The target is the Spx/MgsR family RNA polymerase-binding regulatory protein from a Calditrichota bacterium.

Target sequence: MIKVYGVPSCDQIKKTKTFFQKENIEFTFVNIRKETLDRDKLNKVIDQLGIDVVLNRRGMLYRKLGLKDKNLNNDQLADELFNEQGMIKRPLIEQGKLFHIGYNEQEILKFLKE

Starting antibody Fv, numbered sequentially along each chain: VH: EVQLQESGPSLVKPSQTLSLTCSVTGDSVTSRFWSWIRKFPGNKLEYMGYIILGGSTKYHPSLKSRISITRDTSKNQYYLQLNSVTTEDTATYYCARGNLRYWGQGTSVTVSS VL: DIVLTQSPATLSVTPGDSVSLSCRASQSIGRSLHWYQQKSHESPRLLIKYASQRLSGIPSRFSGSGSGTDFTLSINSVETEDFGMYFCQQDRTLLETFGGGTKLEIK

All structures and binding effects described here were computed, not measured.

## Variant 1: L:Leu94

Mutating L:leucine 94 to glutamine probably made binding far looser than in the starting design, which remained the working design. (H: and L: mark the antibody's heavy and light chains; unprefixed residues are the target's.) This CDR-L3 leucine had packed against helical Leu109 and Lys110 and made a backbone hydrogen bond with Gln106. The variant could not be placed confidently, suggesting that a polar amide suited this greasy surface poorly.

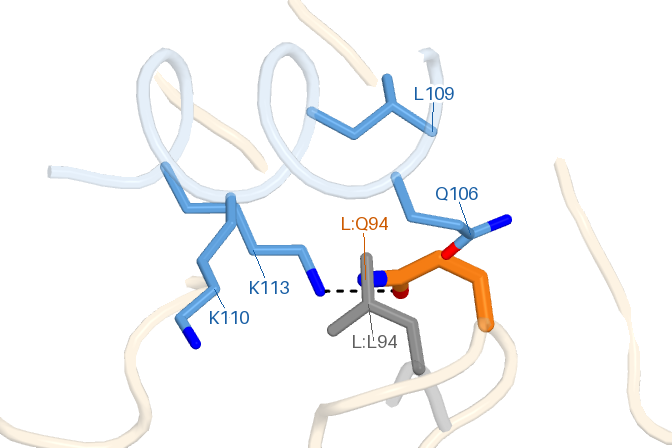
L:Leu94 to glutamine beside Gln106, Leu109, Lys110 and Lys113, with the old side chain gray, the new one orange and target residues blue. Here and below, any dashes link polar atoms that lie close in one sampled model; the text goes by what most predictions agree on, which may be fewer bonds.

## Variant 2: H:Gly98 and L:Tyr50

Judged against the working design, H:glycine 98 to tryptophan with L:tyrosine 50 to lysine diminished predicted binding. The glycine in CDR-H3 had only grazed Lys113, and the tyrosine in CDR-L2, Glu114. Tryptophan may have been too bulky, but the model was unreliable and neither mutation was isolated. Both were dropped.

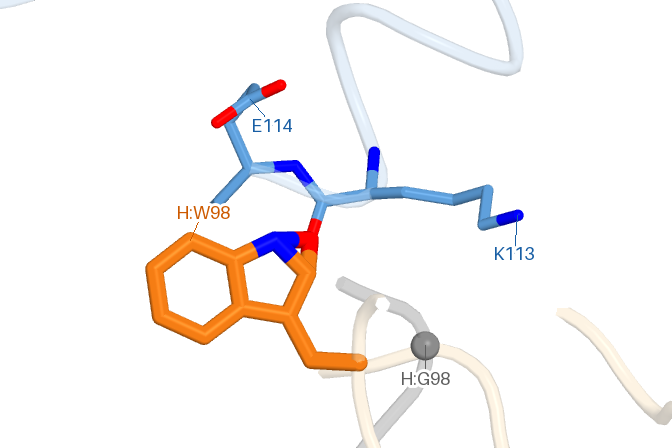
H:Gly98 to tryptophan near Lys113 and Glu114.

## Variant 3: L:Arg92

Next came L:arginine 92 to tryptophan, which enhanced modelled binding. The CDR-L3 arginine had merely brushed Gln106 and Lys110. Tryptophan made a backbone hydrogen bond with Lys110, while L:Asp91 lost its own. L:Leu94 also gained packing on Gln106 and a backbone hydrogen bond with Lys113.

The benefit plausibly came from reseating the loop, and perhaps from removing a positive charge near a lysine. This became the working design.

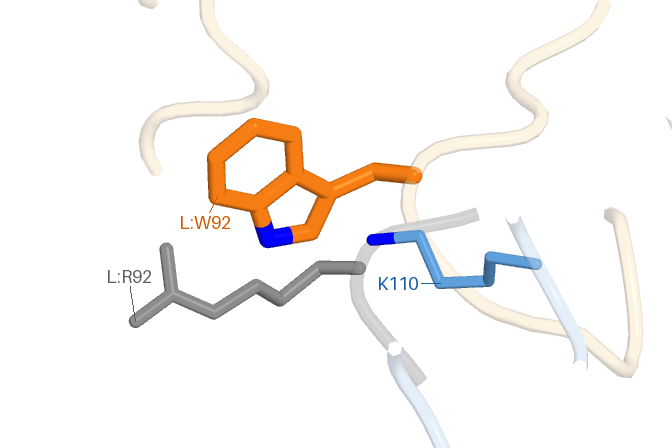
L:Arg92 to tryptophan beside Lys110.

## Variant 4: H:Phe33 and H:Asn99

Changing H:phenylalanine 33 to methionine and H:asparagine 99 to tyrosine sharply lowered predicted affinity. The CDR-H1 ring had rested on Leu109, Leu112 and Lys113, whereas the asparagine scarcely reached Lys113. No dependable pose emerged, and the pair was discarded. Losing the broad aromatic face was a likely cause, though the tyrosine could have contributed.

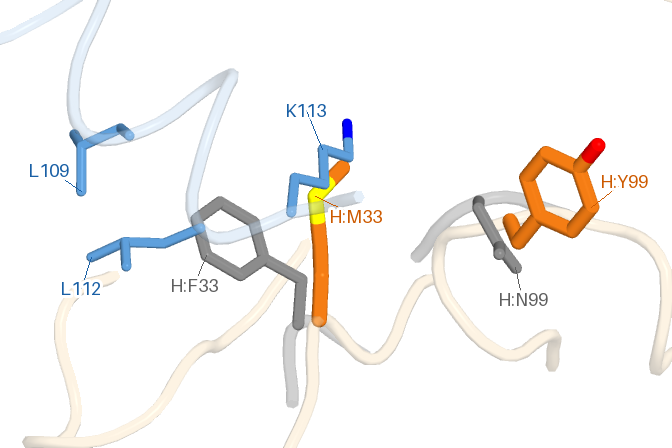
H:Phe33 to methionine and H:Asn99 to tyrosine, overlaid on the earlier pose with Leu109, Leu112 and Lys113.

## Variant 5: H:Gly54 and L:Thr93

The variant combining H:glycine 54 to tyrosine and L:threonine 93 to glutamine showed a large loss in computed affinity and was set aside. The CDR-H2 glycine had skimmed Glu23, Asn24 and Ile25, and the threonine, Gln106. Such light contacts need not mean spare room: either larger side chain might have crowded the interface, although the uncertain structure could not show this.

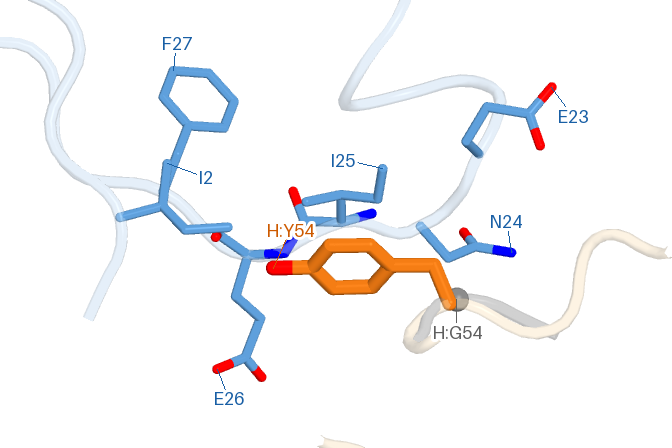
H:Gly54 to tyrosine, overlaid on the earlier pose near Glu23, Asn24 and Ile25.

## Variant 6: L:Leu94

With the working design as the baseline, L:leucine 94 to glycine greatly lowered predicted affinity and was not kept. Leucine had covered Gln106, Leu109 and Lys110, with a backbone hydrogen bond to Lys113. Glycine left no convincing pose, presumably because it removed that packing and loosened the loop.

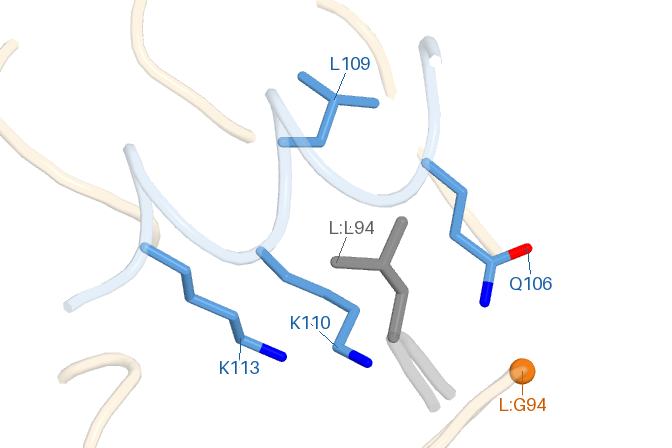
L:Leu94 to glycine, overlaid on the earlier pose with Gln106, Leu109, Lys110 and Lys113.

## Variant 7: H:Leu53 and L:Leu94

H:leucine 53 to proline with L:leucine 94 to methionine was probably far looser than the working design, which stayed unchanged. H:Leu53 had hardly touched Ile2, while L:Leu94 sat firmly on the helix. The new arrangement was unresolved. Proline may have distorted CDR-H2, or unbranched methionine may have fitted less snugly than leucine.

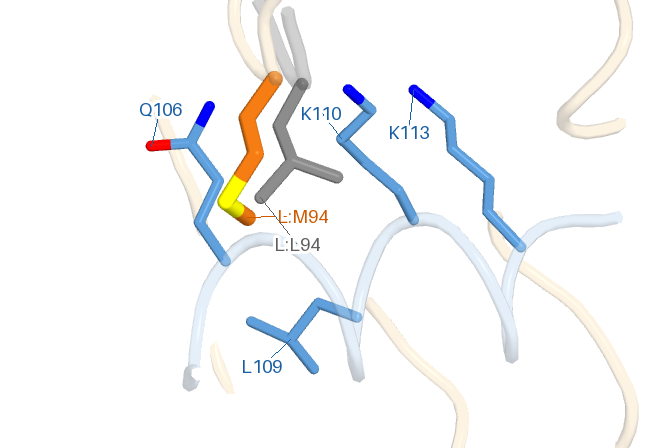
L:Leu94 to methionine, overlaid on the earlier pose with Gln106, Leu109, Lys110 and Lys113.

## Variant 8: H:Phe33 and H:Ile52

Against the working design, H:phenylalanine 33 to valine plus H:isoleucine 52 to leucine conferred much weaker predicted binding. Valine was probably too short to span Leu109, Leu112 and Lys113 as the ring had. The CDR-H2 isoleucine had lightly touched Glu23, Ile25 and Leu109, so its shape may also have mattered. The variant lacked a trustworthy pose and was dropped.

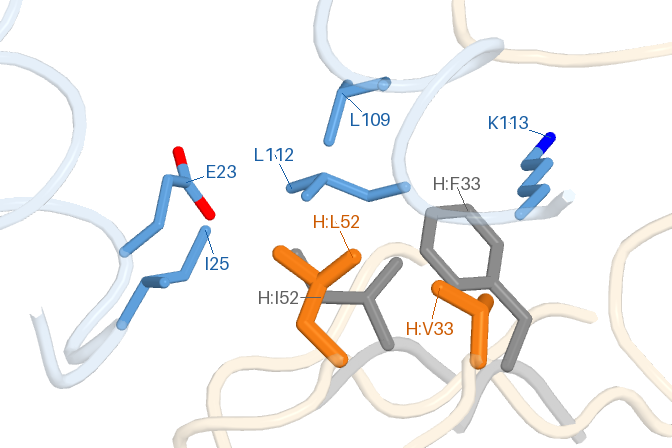
H:Phe33 to valine and H:Ile52 to leucine among Glu23, Ile25, Leu109, Leu112 and Lys113.

## Variant 9: H:Phe33

Here H:phenylalanine 33 to arginine was examined alone. Modelled binding was greatly diminished, and phenylalanine stayed. Although no reliable complex was obtained, the chemistry offered a reason: a positive charge replaced a hydrophobic ring against two leucines and the already positive Lys113.

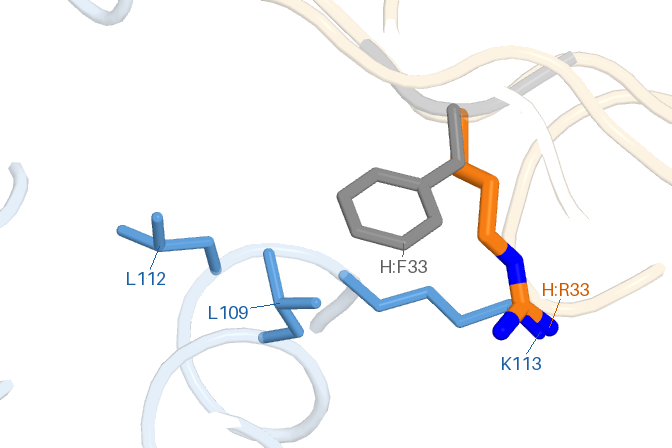
H:Phe33 to arginine, overlaid on the earlier pose with Leu109, Leu112 and Lys113.

## Variant 10: H:Ile52 and H:Gly98

Together, H:isoleucine 52 to proline and H:glycine 98 to phenylalanine steeply lowered expected affinity, and neither was retained. The isoleucine had lain at the edge of Glu23, Ile25 and Leu109, and the glycine just within reach of Lys113. Those slight contacts did not explain the loss; altered loop shapes might, but the binding geometry was uncertain.

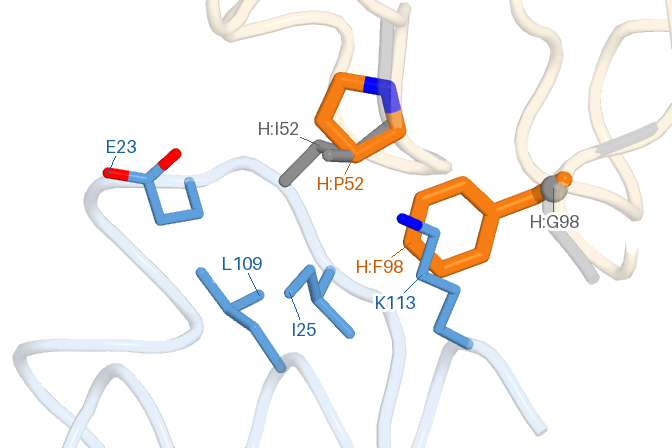
H:Gly98 to phenylalanine and H:Ile52 to proline, overlaid on the earlier pose with Glu23, Ile25, Leu109 and Lys113.

## Variant 11: H:Gly54 and L:Glu96

Pairing H:glycine 54 to serine with L:glutamate 96 to serine gave a large predicted loss in affinity, so both were discarded. The CDR-L3 glutamate had formed a salt bridge with Lys113, which neutral serine cannot make. With no credible pose, that remained an inference, and adding a side chain near Glu23, Asn24 and Ile25 could also have hurt.

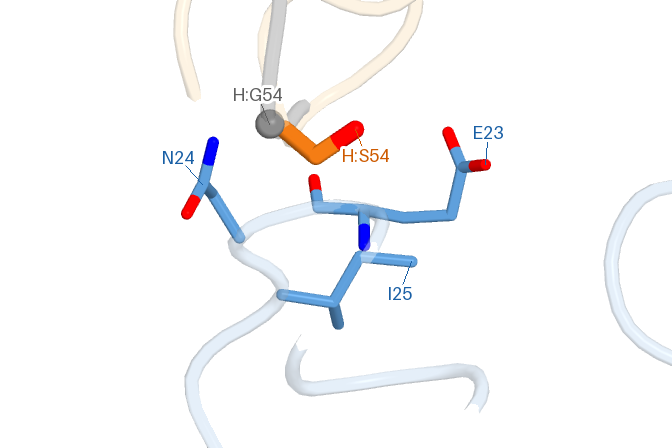
H:Gly54 to serine, overlaid on the earlier pose with Glu23, Asn24 and Ile25.

## Variant 12: H:Ile52 and H:Leu53

Relative to the working design, H:isoleucine 52 to leucine with H:leucine 53 to phenylalanine lowered computed affinity severely and was abandoned. Both original residues had made only glancing contacts, and the variant could not be positioned with confidence. Hydrophobicity was preserved, so changed branching or extra bulk in CDR-H2 seemed the likelier problem.

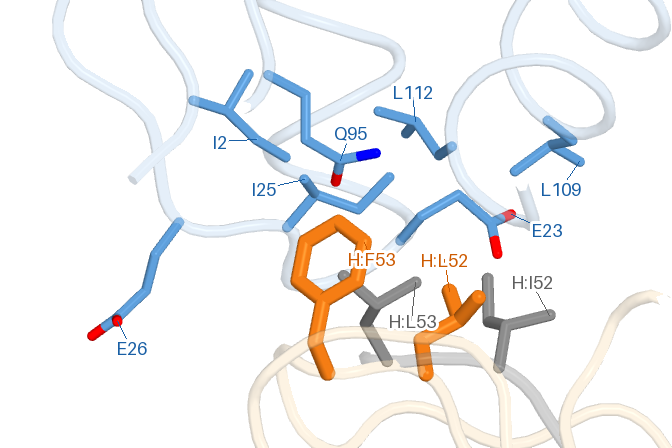
H:Leu53 to phenylalanine and H:Ile52 to leucine near Ile2, Glu23, Ile25, Gln95, Leu109 and Leu112.

## Variant 13: H:Lys58 and L:Tyr50

H:lysine 58 to glutamate with L:tyrosine 50 to arginine was probably tighter than the working design, and replaced it. H:58, in CDR-H2, made no persistent target contact before or after. The tyrosine had by then been hydrogen bonded to Glu114, whereas arginine held no lasting contact. Elsewhere, H:Asn99 gained packing on Glu114 and L:Leu94 lost its packing on Gln106.

These contacts did not readily explain the gain. Longer-range electrostatics may have helped, but neither mutation could be credited alone.

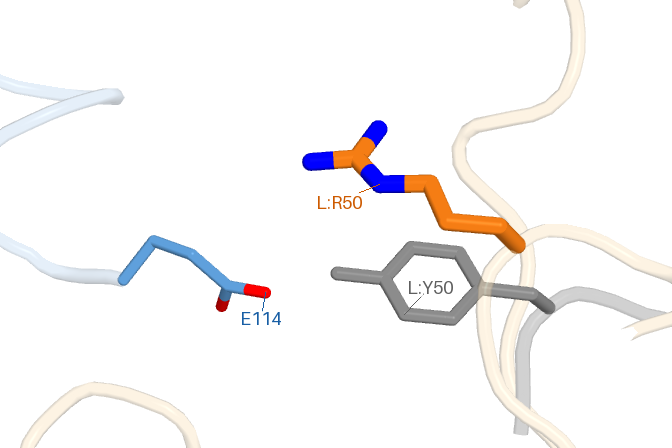
L:Tyr50 to arginine near Glu114.

## Variant 14: H:Leu53 and L:Glu96

Judged against the new working design, H:leucine 53 to methionine with L:glutamate 96 to aspartate improved predicted binding. Leucine had only brushed Ile2, Ile25, Gln95 and Leu112; flexible methionine packed against Ile25 and Leu112. The shorter aspartate preserved the Lys113 salt bridge, and a close approach between the like charges of L:Asp91 and Glu114 disappeared. Better packing and less repulsion could both have contributed, and the pair was carried forward.

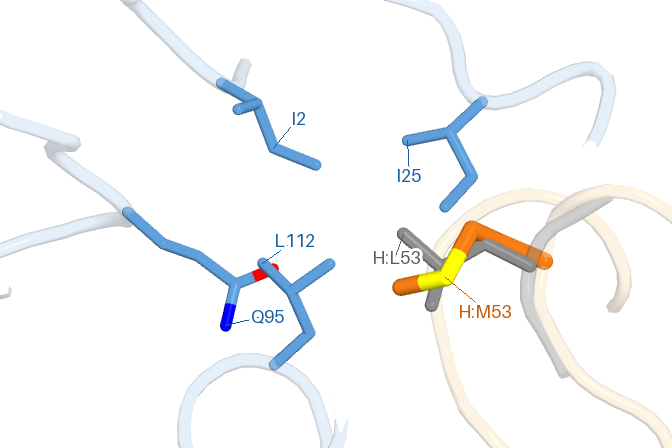
H:Leu53 to methionine among Ile2, Ile25, Gln95 and Leu112.

## Variant 15: H:Ile52 and L:Leu94

Next were H:isoleucine 52 to leucine and L:leucine 94 to valine, which greatly diminished modelled binding and were not adopted. No secure pose was found. Shorter valine may have failed to reach Leu109 and Lys110. However, all three variants containing H:Leu52 fared badly, so that mutation remained a suspect despite isoleucine's marginal contacts.

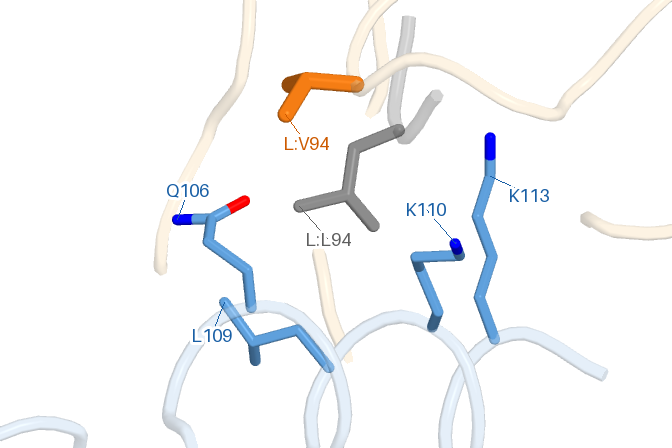
L:Leu94 to valine, overlaid on the earlier pose with Gln106, Leu109, Lys110 and Lys113.

## Variant 16: H:Phe33 and H:Gly55

Introducing H:phenylalanine 33 to tyrosine and H:glycine 55 to valine markedly lowered predicted affinity, leaving the working design in place. The complex was too uncertain to read. Tyrosine kept the ring but may have pushed a hydroxyl into the Leu109 and Leu112 patch. Alternatively, valine may have strained CDR-H2, where glycine had made no stable target contact.

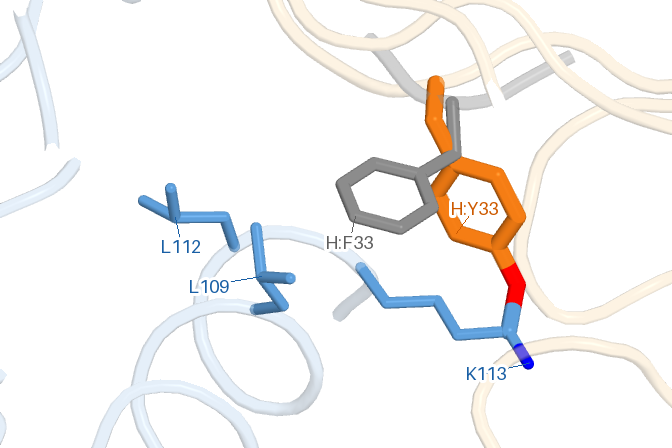
H:Phe33 to tyrosine beside Leu109, Leu112 and Lys113.

## Variant 17: H:Phe33 and H:Gly98

H:phenylalanine 33 to glutamate with H:glycine 98 to proline produced a large loss in computed affinity and was rejected. Glutamate might have attracted Lys113, but could hardly replace the ring's packing on the leucines. Proline, in place of a glycine that grazed Lys113, might also have bent CDR-H3. No well-defined pose supported either explanation.

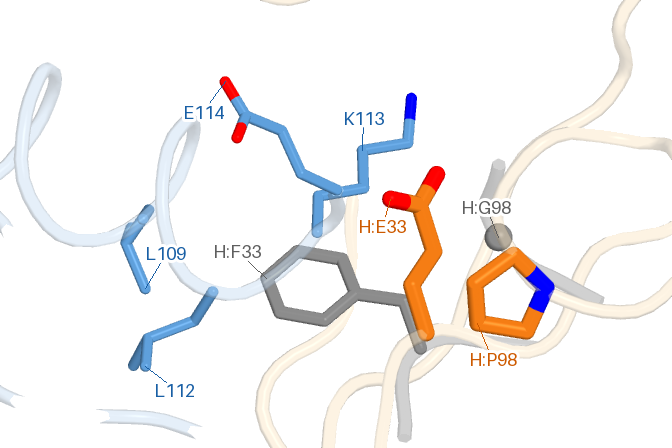
H:Phe33 to glutamate and H:Gly98 to proline, overlaid on the earlier pose with Leu109, Leu112, Lys113 and Glu114.

## The final design and the target's preferences

Variant 14 was the best overall, with a confidently modelled interface and far better predicted binding than the start. It carried H:Met53, H:Glu58, L:Arg50, L:Trp92 and L:Asp96.

Final sequence: VH: EVQLQESGPSLVKPSQTLSLTCSVTGDSVTSRFWSWIRKFPGNKLEYMGYIIMGGSTEYHPSLKSRISITRDTSKNQYYLQLNSVTTEDTATYYCARGNLRYWGQGTSVTVSS VL: DIVLTQSPATLSVTPGDSVSLSCRASQSIGRSLHWYQQKSHESPRLLIKRASQRLSGIPSRFSGSGSGTDFTLSINSVETEDFGMYFCQQDWTLLDTFGGGTKLEIK

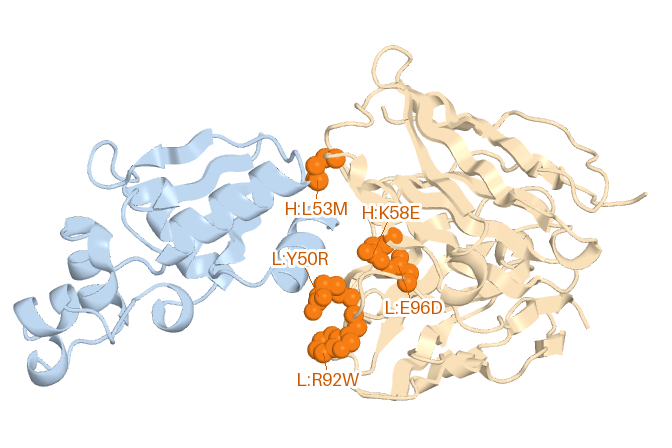
The final complex, with the target pale blue, the binder pale orange and side chains differing from the start as orange spheres.

The predictions favored hydrophobic cover for the target's C-terminal helix: phenylalanine at H:33 over Leu109, Leu112 and Lys113, leucine at L:94 over Leu109 and Lys110, and methionine at H:53 spanning Ile25 and Leu112. They also favored an acid at L:96 to pair with Lys113, and tryptophan over arginine at L:92.

Around that core, L:Trp92 and L:Leu94 made backbone hydrogen bonds with Lys110 and Lys113, respectively. Framework H:Tyr47 hydrogen bonded to Lys113, H:Ser56 hydrogen bonded to Glu23, and H:Asn99 packed on Glu114.

The predictions argued against replacing H:Phe33 or L:Leu94, since every variant that did so fared far worse. More tentatively, because these mutations came only in pairs, they favored keeping H:Ile52 and the glycines at H:54, H:55 and H:98, retaining the charge at L:96, and avoiding prolines or added aromatic bulk in CDR-H2 and CDR-H3.